# Antibody variants against an antibiotic biosynthesis monooxygenase

The target is an antibiotic biosynthesis monooxygenase from Actinomycetes.

Target sequence: MADNAEPLVLINLFSMPKEVVDRFIDGWENSTAAAKDAKGFRGTRLHRSLDPDAEFPVVNIARWDSVEEWQEAVGRYFSAPAKGDRGPVSAKPGLYTVVHVTPDPRESAVHG

Starting antibody Fv, numbered sequentially along each chain: VH: QITLKESGPTLVKPTQTLTLTCTFSGFSLSDGYVVLSWIRQPPGKALEWLASIGPSNVKSYNPSLKSRLTVTKDTSKNQVVLTMTNMDPVDTATYYCARFVFGAFFYWGQGTLVTVSS VL: DIQMTQSPSSLSTSVGDRVTITCRASQDIKKFLAWYQQKPGKAPKLLIYDASTLQSGVASRFSGSGSGTDFTFTISSLQPEDVATYFCQQVSVTNMTFGQGTKLEIK

Every structure and every change in binding described here is computed rather than measured.

## Variant 1

The first variant changes heavy valine 58 to leucine and heavy glycine 103 to aspartate. Val58 rests against target Val67, Trp70 and Gln71, while Gly103 shares a backbone hydrogen bond with target Gly75.

The predicted loss is large, and the starting design remains the running best. The complex cannot be modelled reliably. Aspartate may crowd the target helix, although the two substitutions cannot be separated.

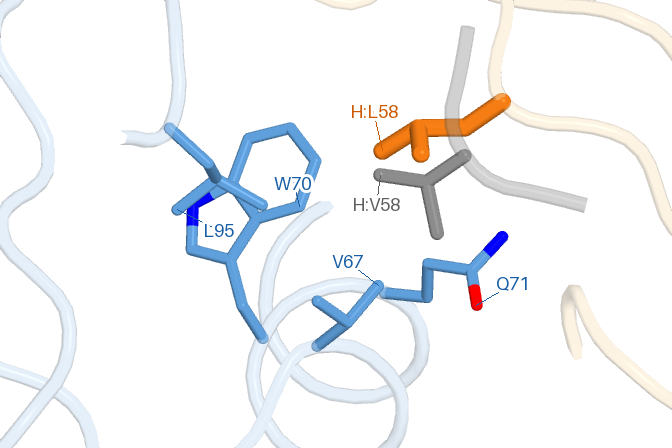
Heavy valine 58 (gray) to leucine (orange), with target Val67, Trp70, Gln71 and Leu95 (blue). In every panel, a dashed line is a polar contact in that particular model; only those that persist from model to model count as bonds in the text.

## Variant 2

Heavy glycine 103 to leucine is tested alone, at the backbone contact with target Gly75.

It is expected to hurt and is discarded. Again, no dependable structure emerges. Since the aspartate and leucine variants both suffer, this close approach to the helix probably leaves little room for a side chain.

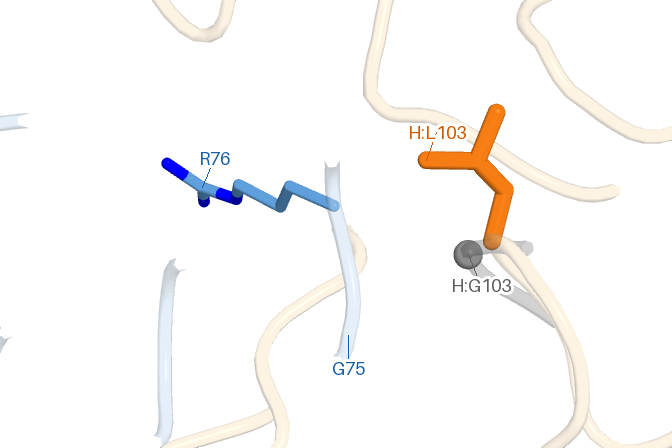
Heavy glycine 103 to leucine, beside target Gly75 and Arg76.

## Variant 3

Heavy serine 56 to valine accompanies heavy valine 58 to arginine. Ser56 touches target Gly94 and Leu95 and hydrogen-bonds to the latter's backbone; Val58 touches target Val67, Trp70 and Gln71.

Predicted binding is essentially unchanged, and neither is kept. Val56 loses the hydrogen bond but reaches target Trp70 and Pro93, while Arg58 and heavy Tyr33 leave Trp70. The added nonpolar contact may offset these losses.

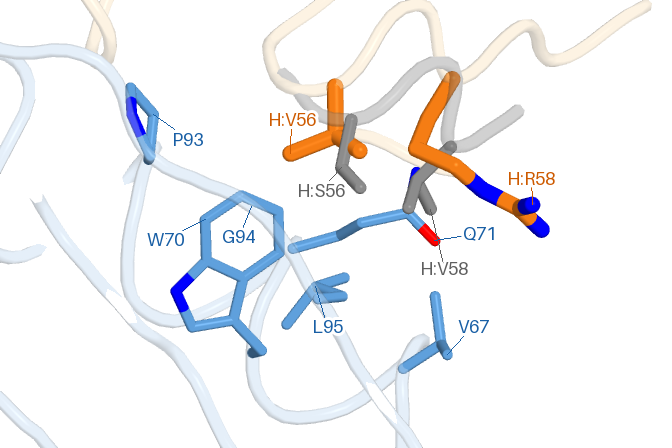
Heavy serine 56 to valine and valine 58 to arginine, with target Val67, Trp70, Gln71 and Leu95.

## Variant 4

This variant combines heavy valine 35 to methionine with light phenylalanine 32 to tyrosine. Val35 grazes target Val74, and Phe32 lies against target Arg76 and Tyr77.

The pair is expected to reduce affinity sharply and is dropped. The modelled complex is too uncertain to reveal why. The longer methionine might disturb packing beneath the heavy loops, but its effect is not isolated.

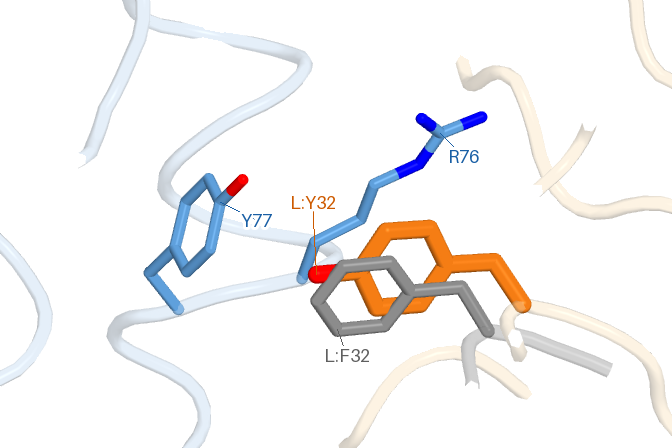
Light phenylalanine 32 to tyrosine, beside target Arg76 and Tyr77.

## Variant 5

Heavy phenylalanine 102 to lysine replaces a residue that leans on target Tyr77 and hydrogen-bonds through its backbone to target Ser79.

The predicted effect is positive, and this variant becomes the running best. Lys102 only brushes target Gly75, Arg76 and Ser79, so direct contacts do not explain the gain. A flexible, charged side chain may suit a partly exposed loop position better than a ring.

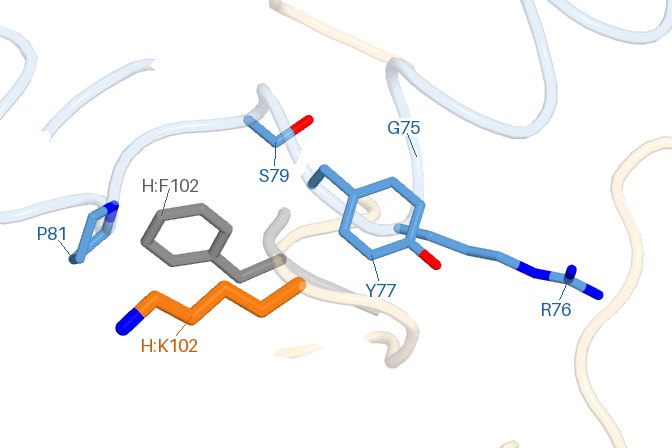
Heavy phenylalanine 102 to lysine, with target Gly75, Arg76, Tyr77 and Ser79.

## Variant 6

Heavy proline 55 to tyrosine alters a residue seated against target Trp70 and Val74 in the running best.

The variant is inferior by the score, so proline stays. Tyr55 contacts target Pro93 instead, and neighboring heavy Ser56 loses its hydrogen bond to target Leu95. The compact, rigid proline probably holds this loop in a shape that fits the surface.

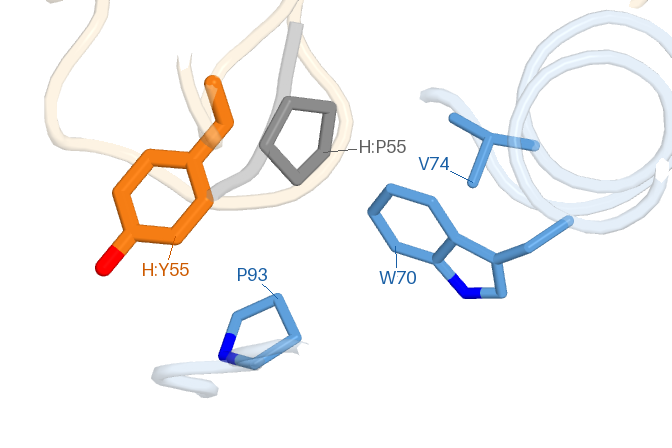
Heavy proline 55 to tyrosine, with target Trp70, Val74 and Pro93.

## Variant 7

Heavy glycine 26 to lysine is paired with heavy aspartate 31 to lysine. Gly26 has no consistent target contact, and Asp31 only skims target Ala91.

The predicted effect is neutral, and the running best stands. Lys26 just reaches target Asp85, while Lys31 hydrogen-bonds to that residue's backbone and touches target Ser90. Such loop contacts may be too exposed to add much.

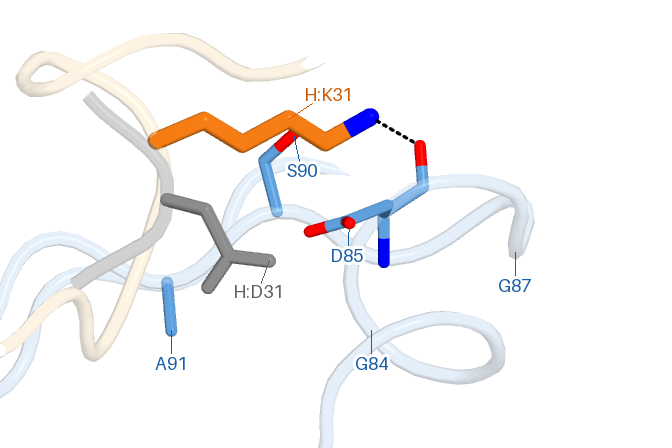
Heavy aspartate 31 to lysine, near target Asp85, Ser90 and Ala91.

## Variant 8

Heavy glycine 32 to isoleucine adds a side chain where the antibody backbone hydrogen-bonds to that of target Ala91.

A large predicted loss follows, and glycine is retained. Ile32 lacks the bond and makes only glancing contact with target Ala80, Arg86 and Ala91. Heavy Val58 also leaves target Trp70. A bulky side chain branched close to the backbone probably keeps the main chains apart.

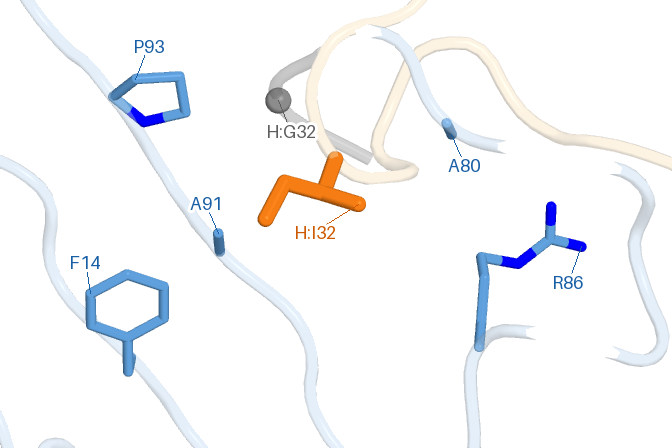
Heavy glycine 32 to isoleucine, with target Ala80, Arg86 and Ala91.

## Variant 9

Here the substitutions are heavy glycine 32 to aspartate and heavy valine 101 to alanine. Gly32 pairs with target Ala91, and Val101 lightly touches target Gly75 and Ser79 through Ala82.

Expected affinity holds about level, and neither is adopted. Unlike isoleucine, Asp32 preserves the backbone pairing, and it adds a salt bridge to target Arg86. Ala101 settles against target Ser79, Ala80 and Pro81. The cost of stripping water from aspartate may cancel these additions.

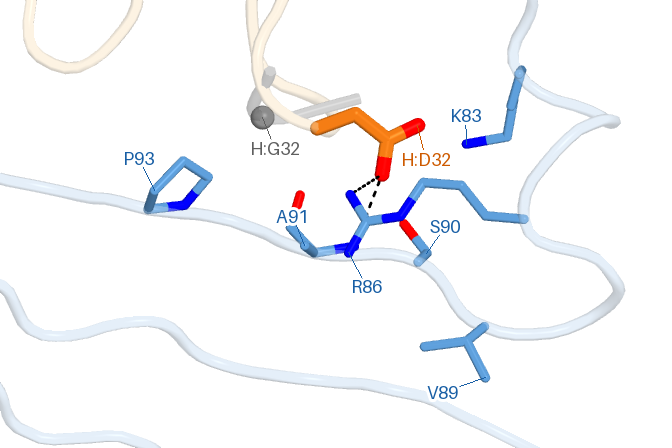
Heavy glycine 32 to aspartate, with target Arg86, Ser90 and Ala91.

## Variant 10

Heavy glycine 32 to aspartate now comes with light phenylalanine 32 to histidine. The glycine bonds to target Ala91, and the phenylalanine rests on target Arg76.

This combination is expected to hurt and is set aside. Heavy Asp32 keeps the backbone bond without forming the salt bridge, while light His32 touches and hydrogen-bonds to Arg76. Histidine may offer arginine a poorer packing surface, though the absence of heavy Ala101 could also matter.

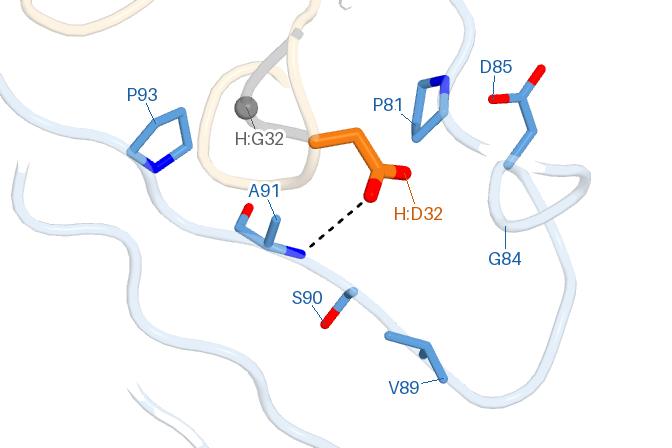
Heavy glycine 32 to aspartate, near target Asp85, Ser90 and Ala91.

## Variant 11

Heavy aspartate 31 to lysine is combined with heavy valine 58 to histidine. Asp31 grazes target Ala91, while Val58 meets target Val67, Trp70 and Gln71.

The predicted effect is negative, leaving the running best in place. Lys31 touches target Ser90 and bonds to the backbone of target Gly87. His58 loses Trp70, and the heavy Gly32 bond to Ala91 disappears. Histidine may fit the helix poorly, but losing Trp70 is not a sufficient explanation, since arginine also loses it in variant 3.

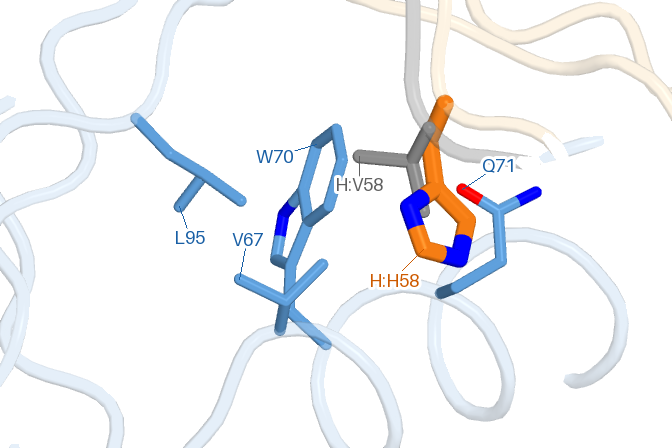
Heavy valine 58 to histidine, with target Val67, Trp70 and Gln71.

## Variant 12

This variant changes heavy aspartate 31 to serine and heavy tyrosine 33 to isoleucine. Asp31 skims target Ala91; Tyr33 hydrogen-bonds to target Asn12 and sits among target Val74, Phe78 and Ser79.

The result is a predicted loss, and both are rejected. Ser31 remains peripheral. Ile33 keeps the packing partners but not the Asn12 bond, and heavy Gly103 loses its bond to target Gly75. Isoleucine may fill this hydrophobic site less well than an aromatic ring.

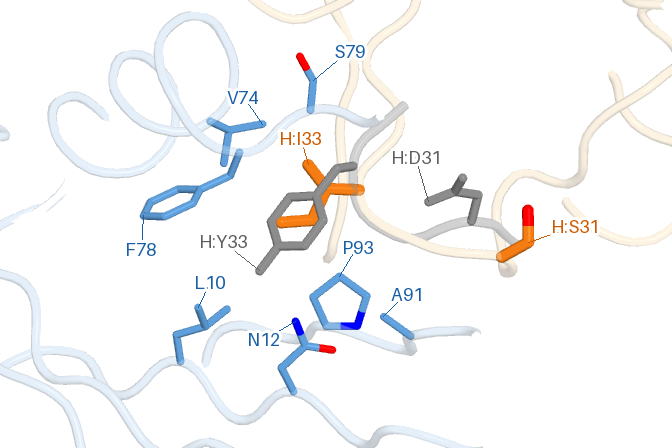
Heavy tyrosine 33 to isoleucine and aspartate 31 to serine, with target Asn12, Val74, Phe78 and Ala91.

## Variant 13

Heavy serine 60 to leucine accompanies light phenylalanine 32 to tryptophan. Ser60 scarcely reaches target Gln71, and Phe32 lies on target Arg76.

No clear change is predicted, so neither carries forward. Leu60 contacts target Glu68 and Gln71, and Trp32 stays on Arg76. Hydrogen bonds from heavy Gly32 to target Ala91 and light Ser92 to target Glu72 are lost, perhaps balancing the added packing.

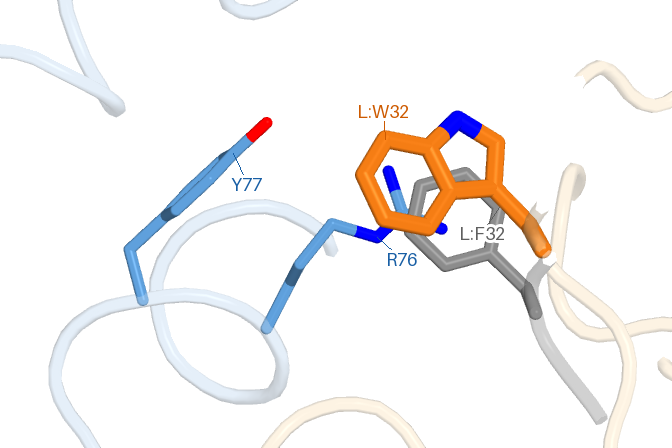
Light phenylalanine 32 to tryptophan, beside target Arg76 and Tyr77.

## Variant 14

Heavy serine 30 to glycine and heavy aspartate 31 to isoleucine replace residues in faint contact with target Ala91 and, for Ser30, target Lys92.

The variant is comparable by the score and is not kept. Gly30 and Ile31 likewise only brush the target, suggesting that these positions tolerate varied chemistry.

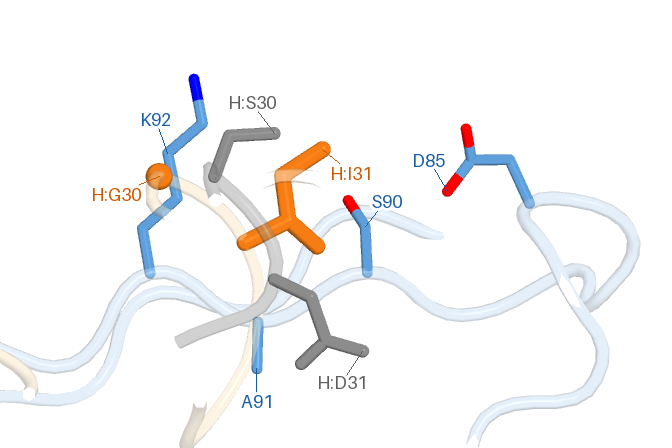
Heavy serine 30 to glycine and aspartate 31 to isoleucine, near target Ser90, Ala91 and Lys92.

## Variant 15

Heavy serine 56 to asparagine is tested with heavy lysine 102 to histidine. Ser56 touches target Gly94 and bonds to the target Leu95 backbone; Lys102 grazes target Gly75, Arg76 and Ser79.

The pair is expected to reduce affinity and is discarded. Asn56 reproduces the serine's contacts, and His102 remains only loosely engaged, so the contacts leave the loss unexplained.

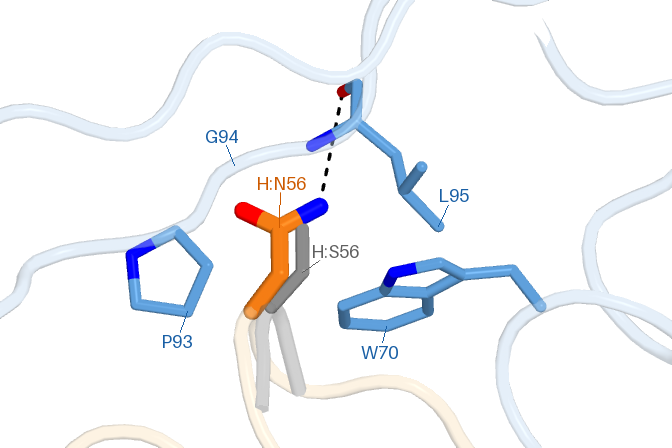
Heavy serine 56 to asparagine, with target Trp70, Gly94 and Leu95.

## Variant 16

Heavy phenylalanine 100 to isoleucine is paired with light valine 91 to aspartate. Phe100 rests on target Gly75, and the Val91 backbone hydrogen-bonds to target Arg76.

A predicted gain makes this the running best. Ile100 keeps the Gly75 contact and adds a backbone hydrogen bond to target Ser79. Asp91 retains its backbone bond and forms a salt bridge with Arg76. Charge pairing is a plausible contributor, although neither substitution can be credited alone.

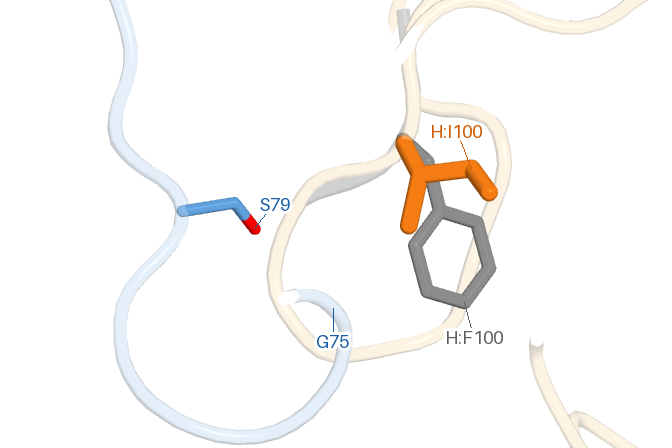
Heavy phenylalanine 100 to isoleucine, with target Gly75 and Ser79.

## Variant 17

Light phenylalanine 32 to tyrosine, now alone, adds a hydroxyl to the ring lying against target Arg76.

The predicted effect is negligible, and phenylalanine stays. Tyr32 keeps that contact and hydrogen-bonds to target Tyr77, perhaps merely replacing a bond to water. This tolerance points to heavy Met35 as the likelier problem in variant 4, although the surrounding sequence has since changed.

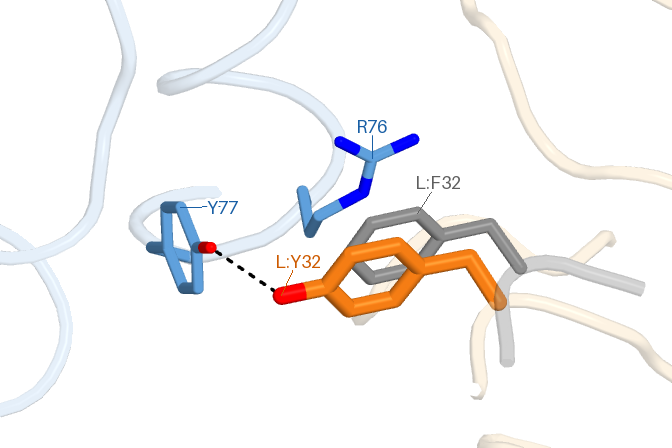
Light phenylalanine 32 to tyrosine, with target Arg76 and Tyr77.

## Variant 18

Heavy tyrosine 33 to phenylalanine comes with heavy glycine 54 to phenylalanine. Tyr33 hydrogen-bonds to target Asn12 and touches target Trp70, Val74, Phe78 and Pro93; Gly54 has no persistent contact.

The pair is expected to enhance affinity, and both are kept. Phe33 gives up the hydrogen bond but extends its packing to target Leu10, while Phe54 covers target Trp70, Gln71 and Val74. Fuller burial of this largely hydrophobic patch probably underlies the gain, with each ring's share unknown.

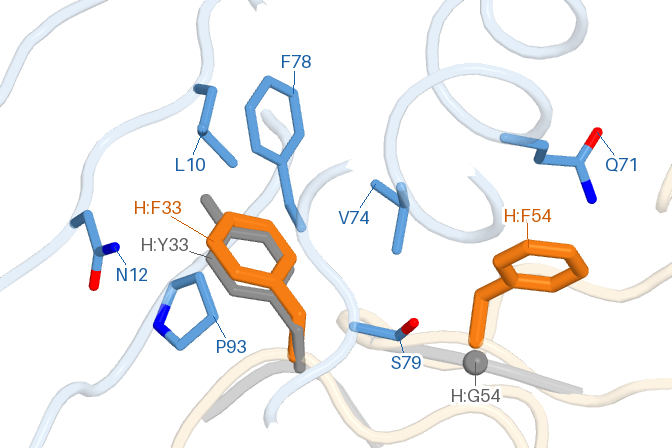
Heavy tyrosine 33 and glycine 54 to phenylalanine, with target Leu10, Asn12, Gln71, Val74 and Phe78.

## What the predictions favor

Variant 18 is the overall best, with a confidently modelled interface and a large predicted gain over the start. Its substituted residues are heavy Phe33, Phe54, Ile100 and Lys102, and light Asp91.

Final sequence: VH: QITLKESGPTLVKPTQTLTLTCTFSGFSLSDGFVVLSWIRQPPGKALEWLASIFPSNVKSYNPSLKSRLTVTKDTSKNQVVLTMTNMDPVDTATYYCARIVKGAFFYWGQGTLVTVSS VL: DIQMTQSPSSLSTSVGDRVTITCRASQDIKKFLAWYQQKPGKAPKLLIYDASTLQSGVASRFSGSGSGTDFTFTISSLQPEDVATYFCQQDSVTNMTFGQGTKLEIK

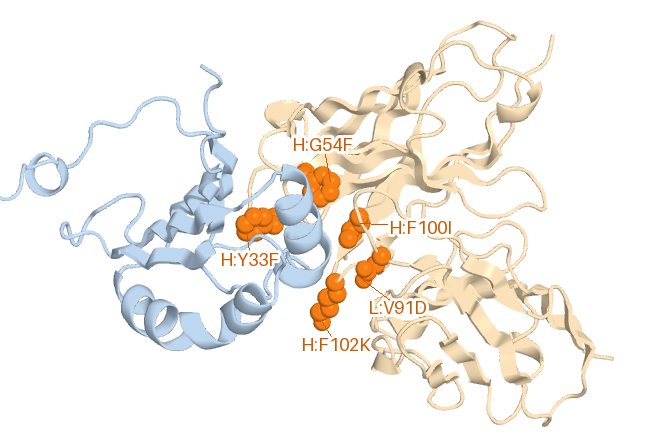
The final complex, with the target pale blue, the antibody pale orange and side chains that differ from the start as orange spheres.

The predictions favor nonpolar cover for the patch around target Trp70, Val74, Phe78 and Pro93: aromatic rings at heavy 33 and 54, supported by proline at heavy 55 and valine at heavy 58. Around target Arg76 and Gly75, they favor aspartate at light 91 together with isoleucine at heavy 100. Phenylalanine, tyrosine and tryptophan all appear acceptable at light 32, and lysine is preferred to phenylalanine at heavy 102.

Hydrogen bonds complete the modelled interface, linking light Ser92, Val93 and Thr94 to target Glu72, heavy Ser56 to target Leu95, heavy Gly32 to target Ala91, and heavy Gly103 to target Gly75. The clearest things to avoid are bulk at heavy 103, isoleucine at heavy 32 and tyrosine at heavy 55. Methionine at heavy 35 and histidine at heavy 58 or light 32 are also suspect, though tested only in pairs. Extra contacts at the rim, as at heavy 26, 31 and 60, bring no evident predicted benefit.